# A nanobody against a DUF2442 domain-containing protein

The nanobody (VHH) covers a surface made of several strands, with neighbouring helices and loops, on a DUF2442 domain-containing protein from the Bacteroidota/Chlorobiota group. One strand offers backbone hydrogen bonds, and hydrophobic and charged side chains lie to either side of it, extending to the target's C-terminus.

Target sequence: MKQTAVISIKTVTYHEPYFITFRFSDGLVRTVDFGPFLRTAKNPMTKKYLDTKLFKNFAIEHGDIVWNDYELCFPIWDLYEGSI

Starting binder: QVQLQESGGGLVQAGGSLRLSCTTSGFTSSWKAISWFRQAPGEEREFVGAIILKVDLTDYADSVEGRFTISRDNAKNTFYLQMNSLKTEDTAVYYCARMKPDVMYIQDERSYDVWGQGTQVTVSS

Predicted starting complex, target first:
Amino acid sequence: MKQTAVISIKTVTYHEPYFITFRFSDGLVRTVDFGPFLRTAKNPMTKKYLDTKLFKNFAIEHGDIVWNDYELCFPIWDLYEGSI
Amino acid sequence: QVQLQESGGGLVQAGGSLRLSCTTSGFTSSWKAISWFRQAPGEEREFVGAIILKVDLTDYADSVEGRFTISRDNAKNTFYLQMNSLKTEDTAVYYCARMKPDVMYIQDERSYDVWGQGTQVTVSS
């Protein structure tokens, strides 16, 4: 994706326990399992999102997915590129 | 040790239907997902759809949404890809694959550690 194109998250669908499906503004669809990230995080403020009630309570703000006023967020580039 | 084998490919007329099978040597509750990928000549392998085994959640690429359905038969250790309303652009070798347990991205082919040999699907006008 060229850096002059604005890519944003258009829709999201949550799937238990830590899967989220993203549809981006250019039509790309990605499903991501956040479990591995949460389980290996060292920061307790990140690991608390293993509680699915907290994890499912996200929002889309300025084209990004965010939790609790940016306490947890992921750069849209990482989600869009889908790198291992 | 773990083996996957696709079957059911063939020649089918546009608008037709075809059912692919992915027979496994056996799966356990530790498996995360089984996915279908396809590769047309000269193109990169692309994601078709996945089933997340514990919760039977299915996810599909936009190009096949509404036309393709993944299902399973636990007694036969077999997963199915039902392909309806086939188009010539669906022509490809179809692969099934098992997802690694500790990776994030379901649609990335690098998330998969066991692959079948592939089965050819050809959609003619």
């Amino acid at each position: 994706m060229k850096q002059t194109a604005v890519i944003s998250i258009k829709t999201v669908t949550y799937h238990e326990p830590y899967f989220i499906t993203f549809r981006f503004s250019d039509g790309l669809v990605r499903t991501v399992d956040f479990g591995p990230f949460l389980r290996t995080a060292k920061n307790p403020m990140t690991k608390k999102y293993l509680d699915t009630k907290l994890f499912k309570n996200f929002a889309i703000e300025h084209g990004d997915i965010v939790w609790n006023d940016y306490e947890l967020c992921f750069p849209i580039w990482d989600l869009y590129e889908g790198s291992i | 040790q773990v083996q996957l084998q696709e079957s059911g490919g063939g020649l089918v007329q546009a608008g037709g239907s075809l059912r692919l099978s992915c027979t496994t040597s056996g799966f356990t509750s530790s498996w995360k997902a089984i996915s279908w990928f396809r590769q047309a000549p000269g193109e990169e392998r692309e994601f078709v759809g996945a089933i997340i085994l514990k919760v039977d959640l299915t996810d599909y690429a936009d190009s096949v949404e509404g036309r393709f359905t993944i299902s399973r038969d636990n007694a036969k250790n077999t997963f199915y890809l039902q392909m309806n309303s086939l188009k010539t652009e669906d022509t490809a070798v179809y692969y099934c694959a098992r997802m690694k347990p500790d990776v994030m991205y379901i649609q990335d082919e690098r998330s998969y550690d066991v692959w079948g040999q592939g089965t050819q699907v050809t959609v003619s006008s």

Every structure and outcome here reflects a computational model's view of the interface, not a laboratory measurement.

In the starting design, CDR3 runs along the target strand that carries Thr31 and Asp33, and binder Met104 and Tyr105 both lean on target Val32. CDR2 covers target His15, Glu16 and Phe19. Binder Lys32 in CDR1 forms a salt bridge with target Asp33, as does framework Asp62 with target Arg23.

Each step applies changes chosen by a script to the template, meaning the best design so far, and is judged against it.

## CDR3 and the flanking loops

Step 1. Introduced into the binder, p.Lys32His/p.Met104Lys gives a lower predicted affinity, and the template stands. Binder Lys32 normally pairs with target Asp33, while Met104 lies against target Val32, Asp33, Phe34 and Phe37. The variant cannot be placed reliably on the target. A charge among these mostly nonpolar side chains is a plausible cause, but the effects of the two changes cannot be separated.

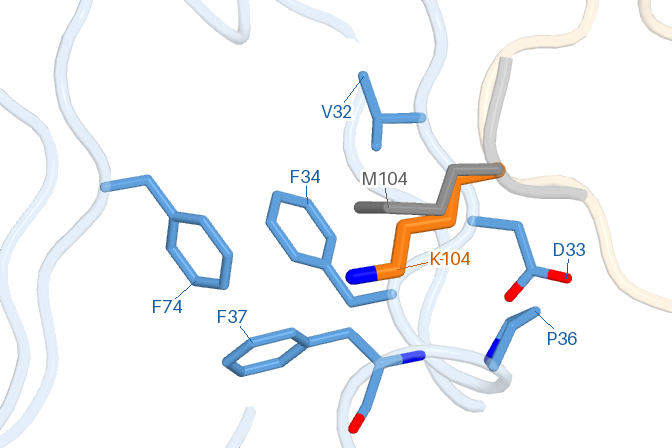
The p.Met104Lys change near target Val32, Phe34 and Phe37, with the variant laid onto the template's pose (old side chain gray, new one orange, target residues blue). The close-ups each come from a single predicted structure, whose polar contacts are dashed; only those that persist from model to model count as bonds in the text.

Step 2. For p.Val55Ile/p.Tyr105Phe, the prediction is an improvement, and both changes enter the template. In CDR2, residue 55 trades target Glu16 for His15 and Phe19. In CDR3, residue 105 loses its hydrogen bond to the backbone of target Asp78, but keeps target Val32, Gly82 and Ser83 and adds packing against Asp78 and Ile84. Both changes may improve the nonpolar fit, though neither can be credited alone.

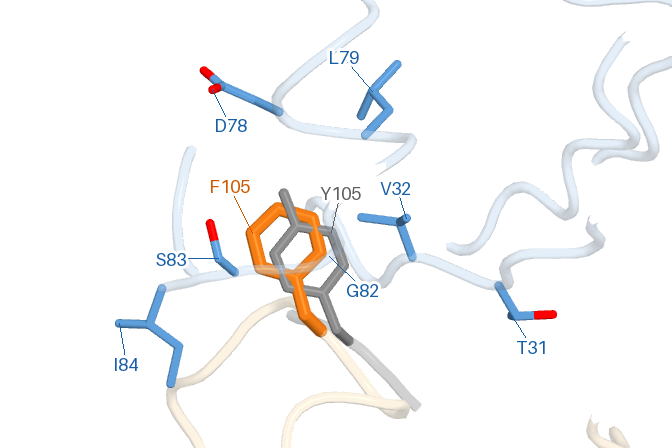
The p.Tyr105Phe change among target Val32, Asp78, Gly82, Ser83 and Ile84.

Step 3. The change p.Met104Phe is expected to leave the binder holding the target far less tightly, and it is dropped. Binder Met104 nestles among target Val32, Phe34, Phe37 and Phe74 and shares a backbone hydrogen bond with Asp33. With phenylalanine, no dependable complex emerges. Hydrophobicity alone seems insufficient here: methionine can bend to fit a space that a broad, rigid ring may not.

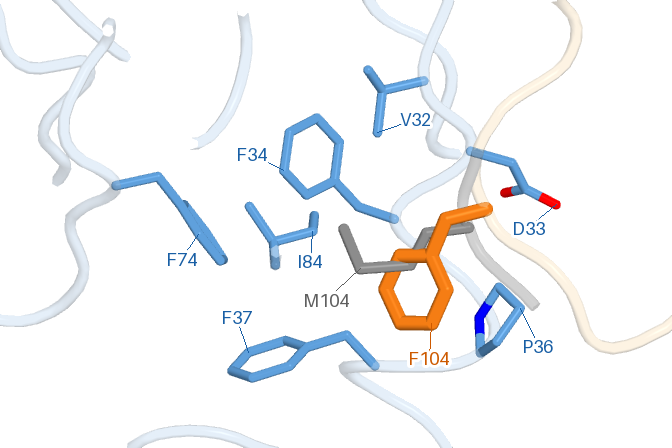
The p.Met104Phe change beside target Val32, Phe34, Phe37 and Phe74.

Step 4. Between p.Val103Ile/p.Ile106Thr and the template, predicted binding favors the template by a wide margin. Binder Val103 only grazes target Asp33 and Pro36, and Ile106 rests on target Thr31. The variant's position is uncertain, so its contacts are unknown. Extra bulk at 103, a smaller and more polar side chain at 106, or both could unsettle CDR3 along the strand.

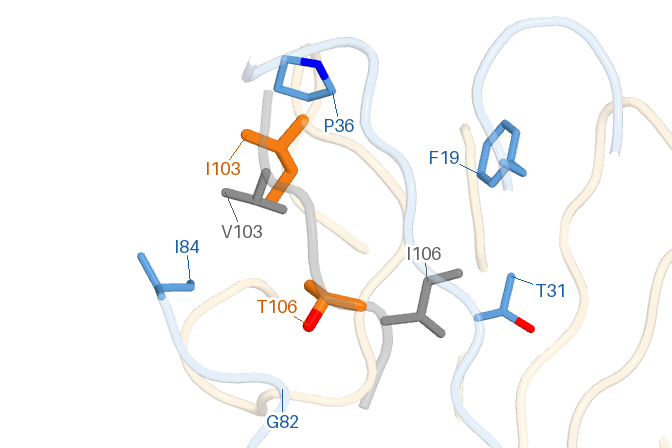
The p.Val103Ile/p.Ile106Thr changes laid onto the template's pose, with target Phe19, Thr31 and Pro36.

Step 5. With p.Phe105His/p.Gln107Lys, the computed affinity is severely compromised, and neither change is kept. The template holds Phe105 between target Val32 and the C-terminal residues, with Gln107 against target Arg30. The model finds no convincing arrangement for the variant. Histidine makes the ring more polar, and lysine would bring a positive charge close to an arginine, so either could contribute.

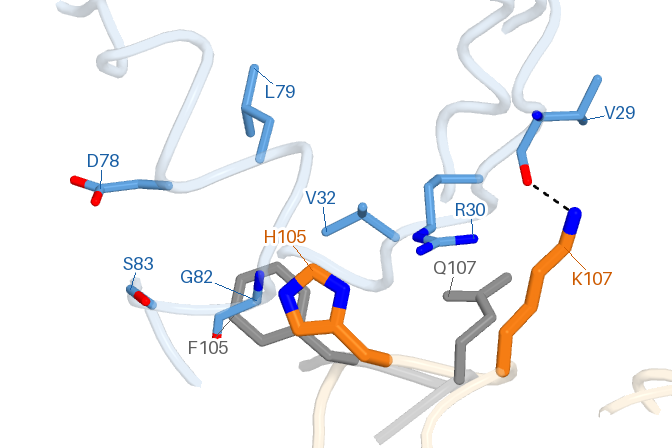
The p.Phe105His/p.Gln107Lys changes near target Arg30, Val32 and Gly82.

Step 6. The change p.Asp108Leu amounts to a predicted improvement and joins the template. Binder Asp108 touches target Ser83 and hydrogen-bonds to the backbone of Ile84, whereas leucine only brushes target Arg30 and Gly82. Nearby, binder Met104 reaches target Ile84, Phe105 gains target Arg30 and leaves Ser83, and Ile106 regains the backbone hydrogen bond to target Thr31 seen at the start. Binder Ile52 loses contact with that threonine. The benefit may come from CDR3 settling differently, since leucine itself makes so little contact.

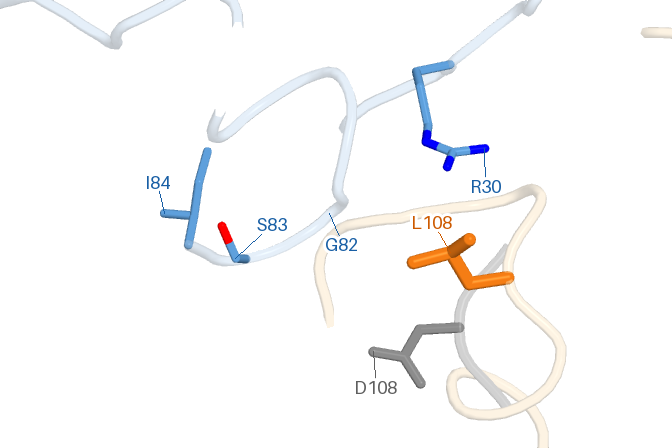
The p.Asp108Leu change with target Arg30, Gly82, Ser83 and Ile84.

Step 7. According to the model, p.Phe105Asp leaves the binder attached much less tightly, so the template is unchanged. The binder's ring now spans target Arg30, Val32, Leu79, Gly82 and Ile84, and the aspartate variant has no trustworthy placement. Despite the nearby arginine, a short carboxylate is probably a poor match for this largely nonpolar patch, where it would have to shed water.

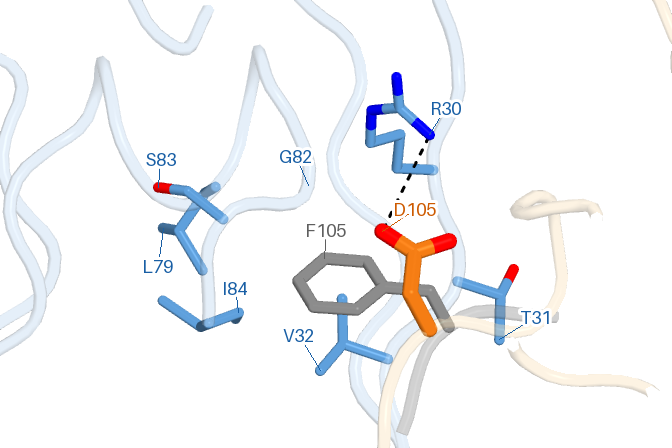
The p.Phe105Asp change among target Arg30, Val32, Leu79 and Ile84.

Step 8. Setting p.Ile106Thr/p.Arg110Lys against the template gives the template the advantage in modelled binding. Binder Thr106 keeps the packing and backbone pairing with target Thr31, and even adds a hydrogen bond. However, Lys110 lacks the arginine's bond to the backbone of target Gly82. Binder Gln107 also loses its hydrogen bonds to target Thr31, and Phe105 parts from target Arg30. These losses appear to outweigh the new bond, although the share of each change is unknown.

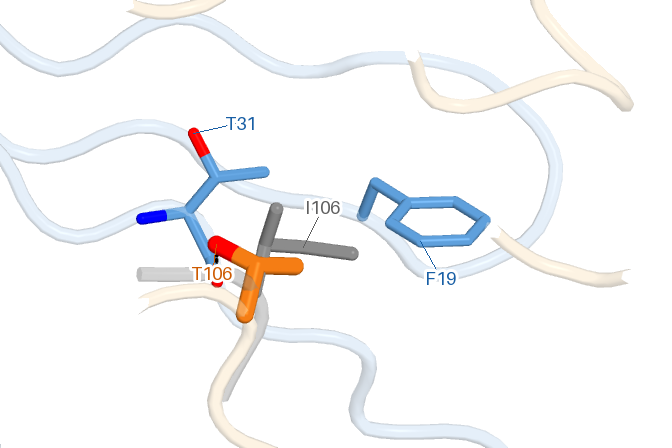
The p.Ile106Thr change next to target Phe19 and Thr31.

## Around target Phe19, Asp33 and Pro36

Step 9. Placed in CDR1, p.Lys32Asn reduces the predicted affinity and is not carried forward. Binder Lys32 lies against target Phe19 and forms the salt bridge with Asp33, while asparagine makes no lasting contact. A salt bridge appears between binder Asp102 and target Arg39, but evidently does not compensate. The cost could come from lost packing, lost charge pairing or both.

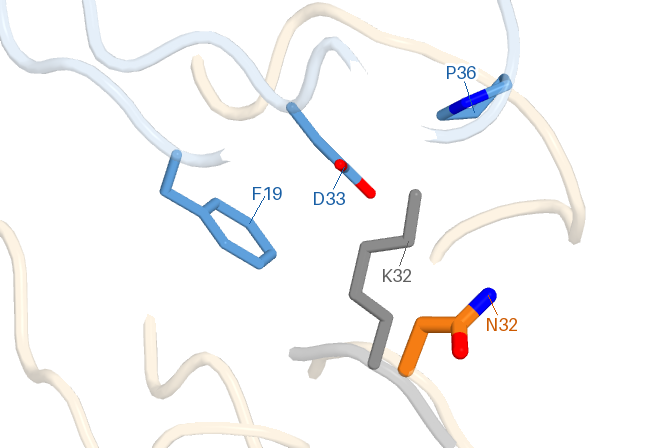
The p.Lys32Asn change near target Phe19, Asp33 and Pro36.

Step 10. The computed verdict on p.Pro101Arg/p.Asp102Leu is a large setback, and the template stays. Both original CDR3 residues merely skim target Pro36, yet the variant cannot be positioned with confidence. Such light contacts do not explain the result. Proline restricts the backbone and aspartate often stabilizes turns, so the pair may help to shape the loop.

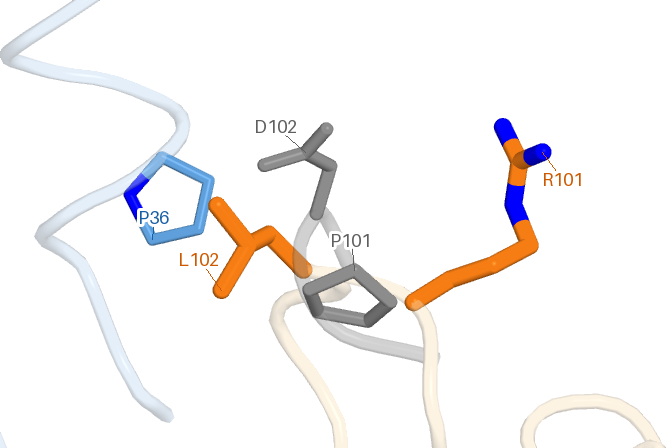
The p.Pro101Arg/p.Asp102Leu changes beside target Pro36.

Step 11. With p.Ile52Gln/p.Phe105Leu, the binder is predicted to hold far less tightly, and both changes are discarded. The nanobody adopts a different pose. Its residue 52 leaves target Phe19 to hydrogen-bond with Thr11 and Arg23, and its residue 105 leaves the patch around target Val32 for Val12 and Phe58. This suggests that one or both original side chains help to fix where the binder sits.

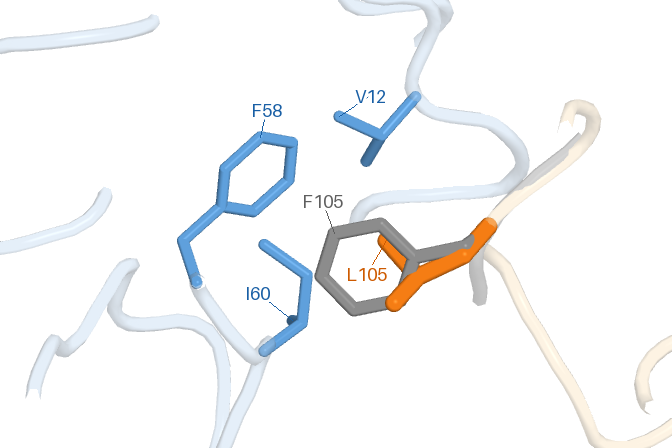
The p.Phe105Leu change with target Val12, Phe58 and Ile60, the old binder being laid onto the new pose.

Step 12. Between p.Val103Gly and the template, predicted binding favors the variant by a wide margin, and it becomes the template. Like valine, glycine makes only glancing contact with target Asp33 and Pro36. Binder Met104 shifts its packing from target Asp33 and Phe34 to Pro36, Leu108 settles onto target Arg30, and Lys32 comes near the like charge of target Arg39. These shifts do not readily explain so large a gain. Glycine allows backbone angles that branched side chains resist, which may relieve strain in CDR3.

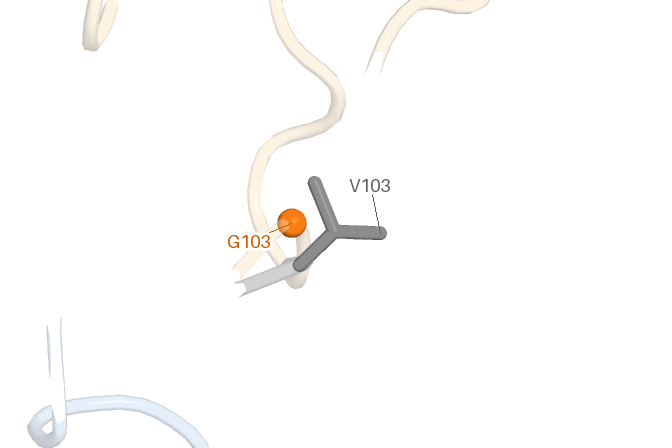
The p.Val103Gly change, with no target residue close enough to be drawn.

## The target's Thr31 strand and its surroundings

Step 13. Introducing p.Ile106Asn sharply lowers the expected affinity, so isoleucine stays. Binder Ile106 both lies against target Thr31 and pairs with its backbone, and the asparagine variant yields no reliable complex. Asparagine could in principle make the same backbone bond, which suggests that isoleucine's nonpolar bulk or its preference for an extended backbone matters.

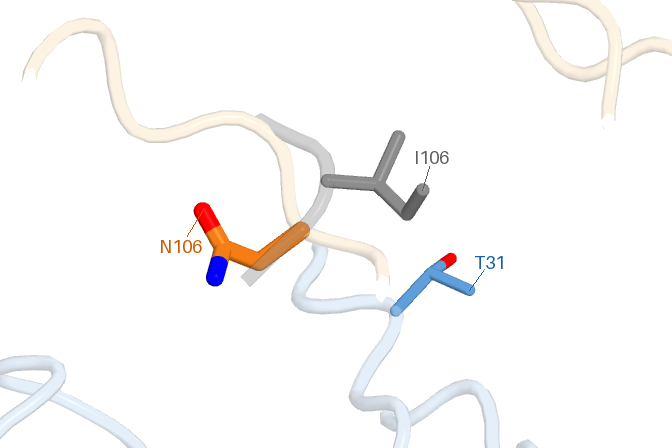
The p.Ile106Asn change beside target Thr31, with the variant laid onto the template's pose.

Step 14. For p.Asp59Arg/p.Leu108Tyr, the prediction is a major setback, and neither change is retained. In CDR2, residue 59 switches its hydrogen bond from target Thr31 to Thr21. Binder Tyr108 gives up leucine's contact with target Arg30 and scarcely reaches Gly82, while Arg110 loses its bonds to the backbone of target Glu81 and Gly82. The larger ring may displace this end of CDR3, but the charge reversal at 59 could also be responsible.

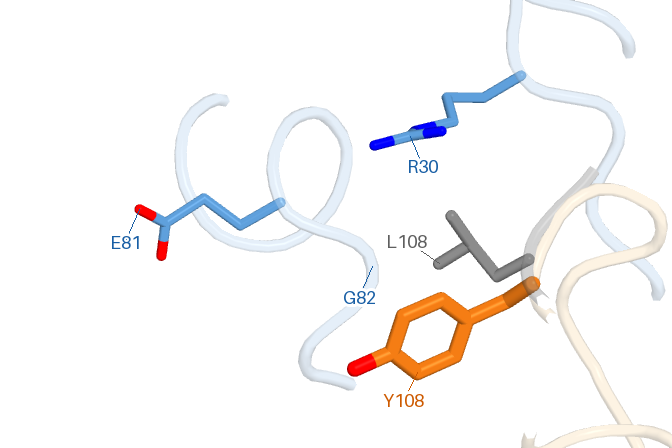
The p.Leu108Tyr change near target Arg30, Glu81 and Gly82.

Step 15. In the model, p.Phe105Val leaves the binder gripping less tightly, and phenylalanine remains. Valine still touches target Arg30 and Gly82 but misses Val32, Leu79 and Ile84. Binder Ile55 also loses target Phe19, and Met104 loses target Phe37. Although nonpolar, valine seems too short to fill the space that the ring occupies.

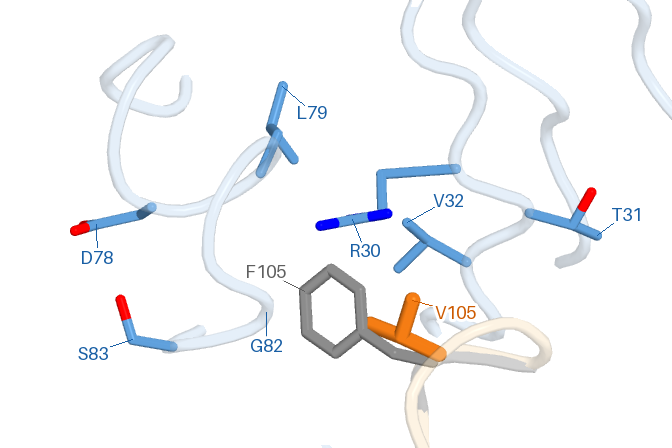
The p.Phe105Val change among target Arg30, Val32, Leu79 and Gly82.

Step 16. Comparing p.Lys32Thr with the template gives roughly a tie in predicted binding, and the template keeps lysine. Threonine loses the salt bridge but stays in faint contact with target Phe19 and Asp33. It also removes a positive charge near target Arg39, although binder Lys54 now approaches that arginine. Lys54 gains packing with target Phe19, as does Gln107 with target Val29. The salt bridge thus seems dispensable in this template, perhaps because other contacts compensate. Asparagine, which fares worse in step 9, keeps no contact and is tested in an earlier template.

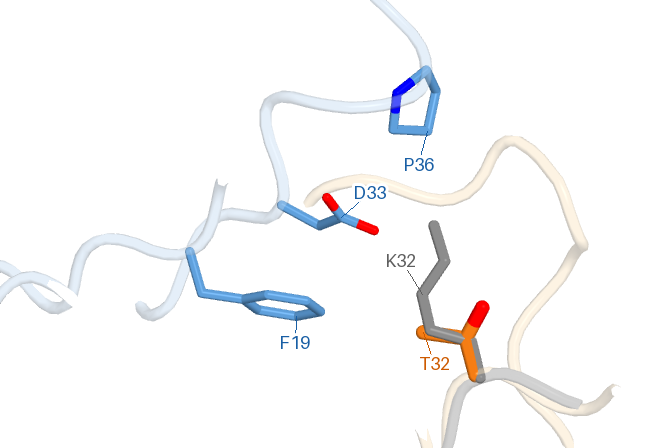
The p.Lys32Thr change near target Phe19, Asp33 and Pro36.

Step 17. Introduced into CDR2, p.Asp59Gly leaves the computed affinity about the same and is not adopted. Binder Asp59 hydrogen-bonds to target Thr31, and glycine has no persistent contact with the target. That bond appears to contribute little, possibly because water can take its place.

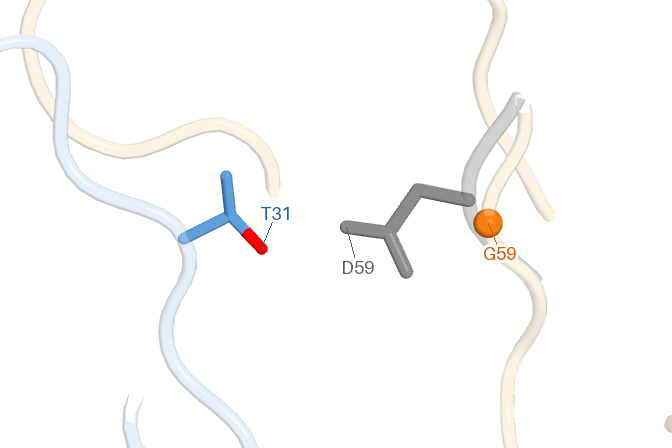
The p.Asp59Gly change beside target Thr31.

## The whole interface

The best design is the template from step 12, which carries p.Val55Ile/p.Val103Gly/p.Tyr105Phe/p.Asp108Leu. Its predicted binding is far better than that of the start, and its interface is modelled with confidence.

Final binder: QVQLQESGGGLVQAGGSLRLSCTTSGFTSSWKAISWFRQAPGEEREFVGAIILKIDLTDYADSVEGRFTISRDNAKNTFYLQMNSLKTEDTAVYYCARMKPDGMFIQLERSYDVWGQGTQVTVSS

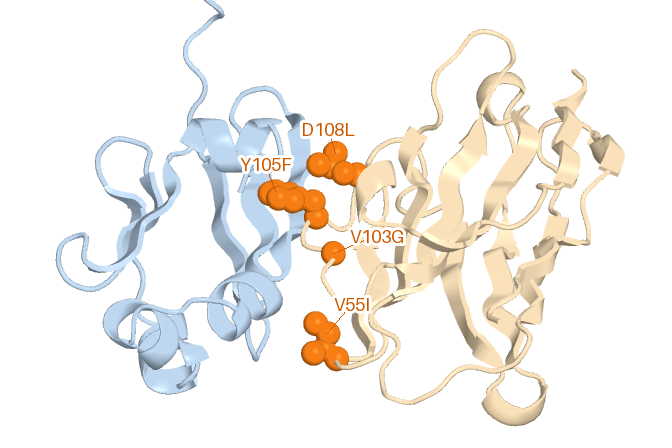
The whole final complex, with the target pale blue, the binder pale orange and the side chains that differ from the start as orange spheres.

The predictions favor a CDR3 that pairs with the target's strand, using the backbone of binder residues 104 and 106 to meet target Asp33 and Thr31. Position 104 does best with flexible, nonpolar methionine against target Pro36, Phe37 and Ile84. Position 105 suits a nonpolar aromatic ring that reaches target Val32, Leu79 and Ile84, and position 106 suits isoleucine. Around this core, the model prefers glycine to valine at 103 and leucine to aspartate at 108.

In support, binder Ile52, Ile55 and Leu57 give target His15 and Phe19 a nonpolar cover. Binder Gln107 bonds to target Thr31, and Arg110 to the backbone of target Glu81 and Gly82. None of these supporting positions is tested alone. There is some latitude at binder positions 32 and 59, where threonine and glycine respectively are about neutral.

The single changes that the predictions argue against are phenylalanine at 104, aspartate or valine at 105, and asparagine at 106 or 32. Combined changes also suggest caution with positive charge at 59, 104 or 107, histidine or leucine at 105, threonine at 106, tyrosine at 108, and replacement of the binder's Pro101 and Asp102.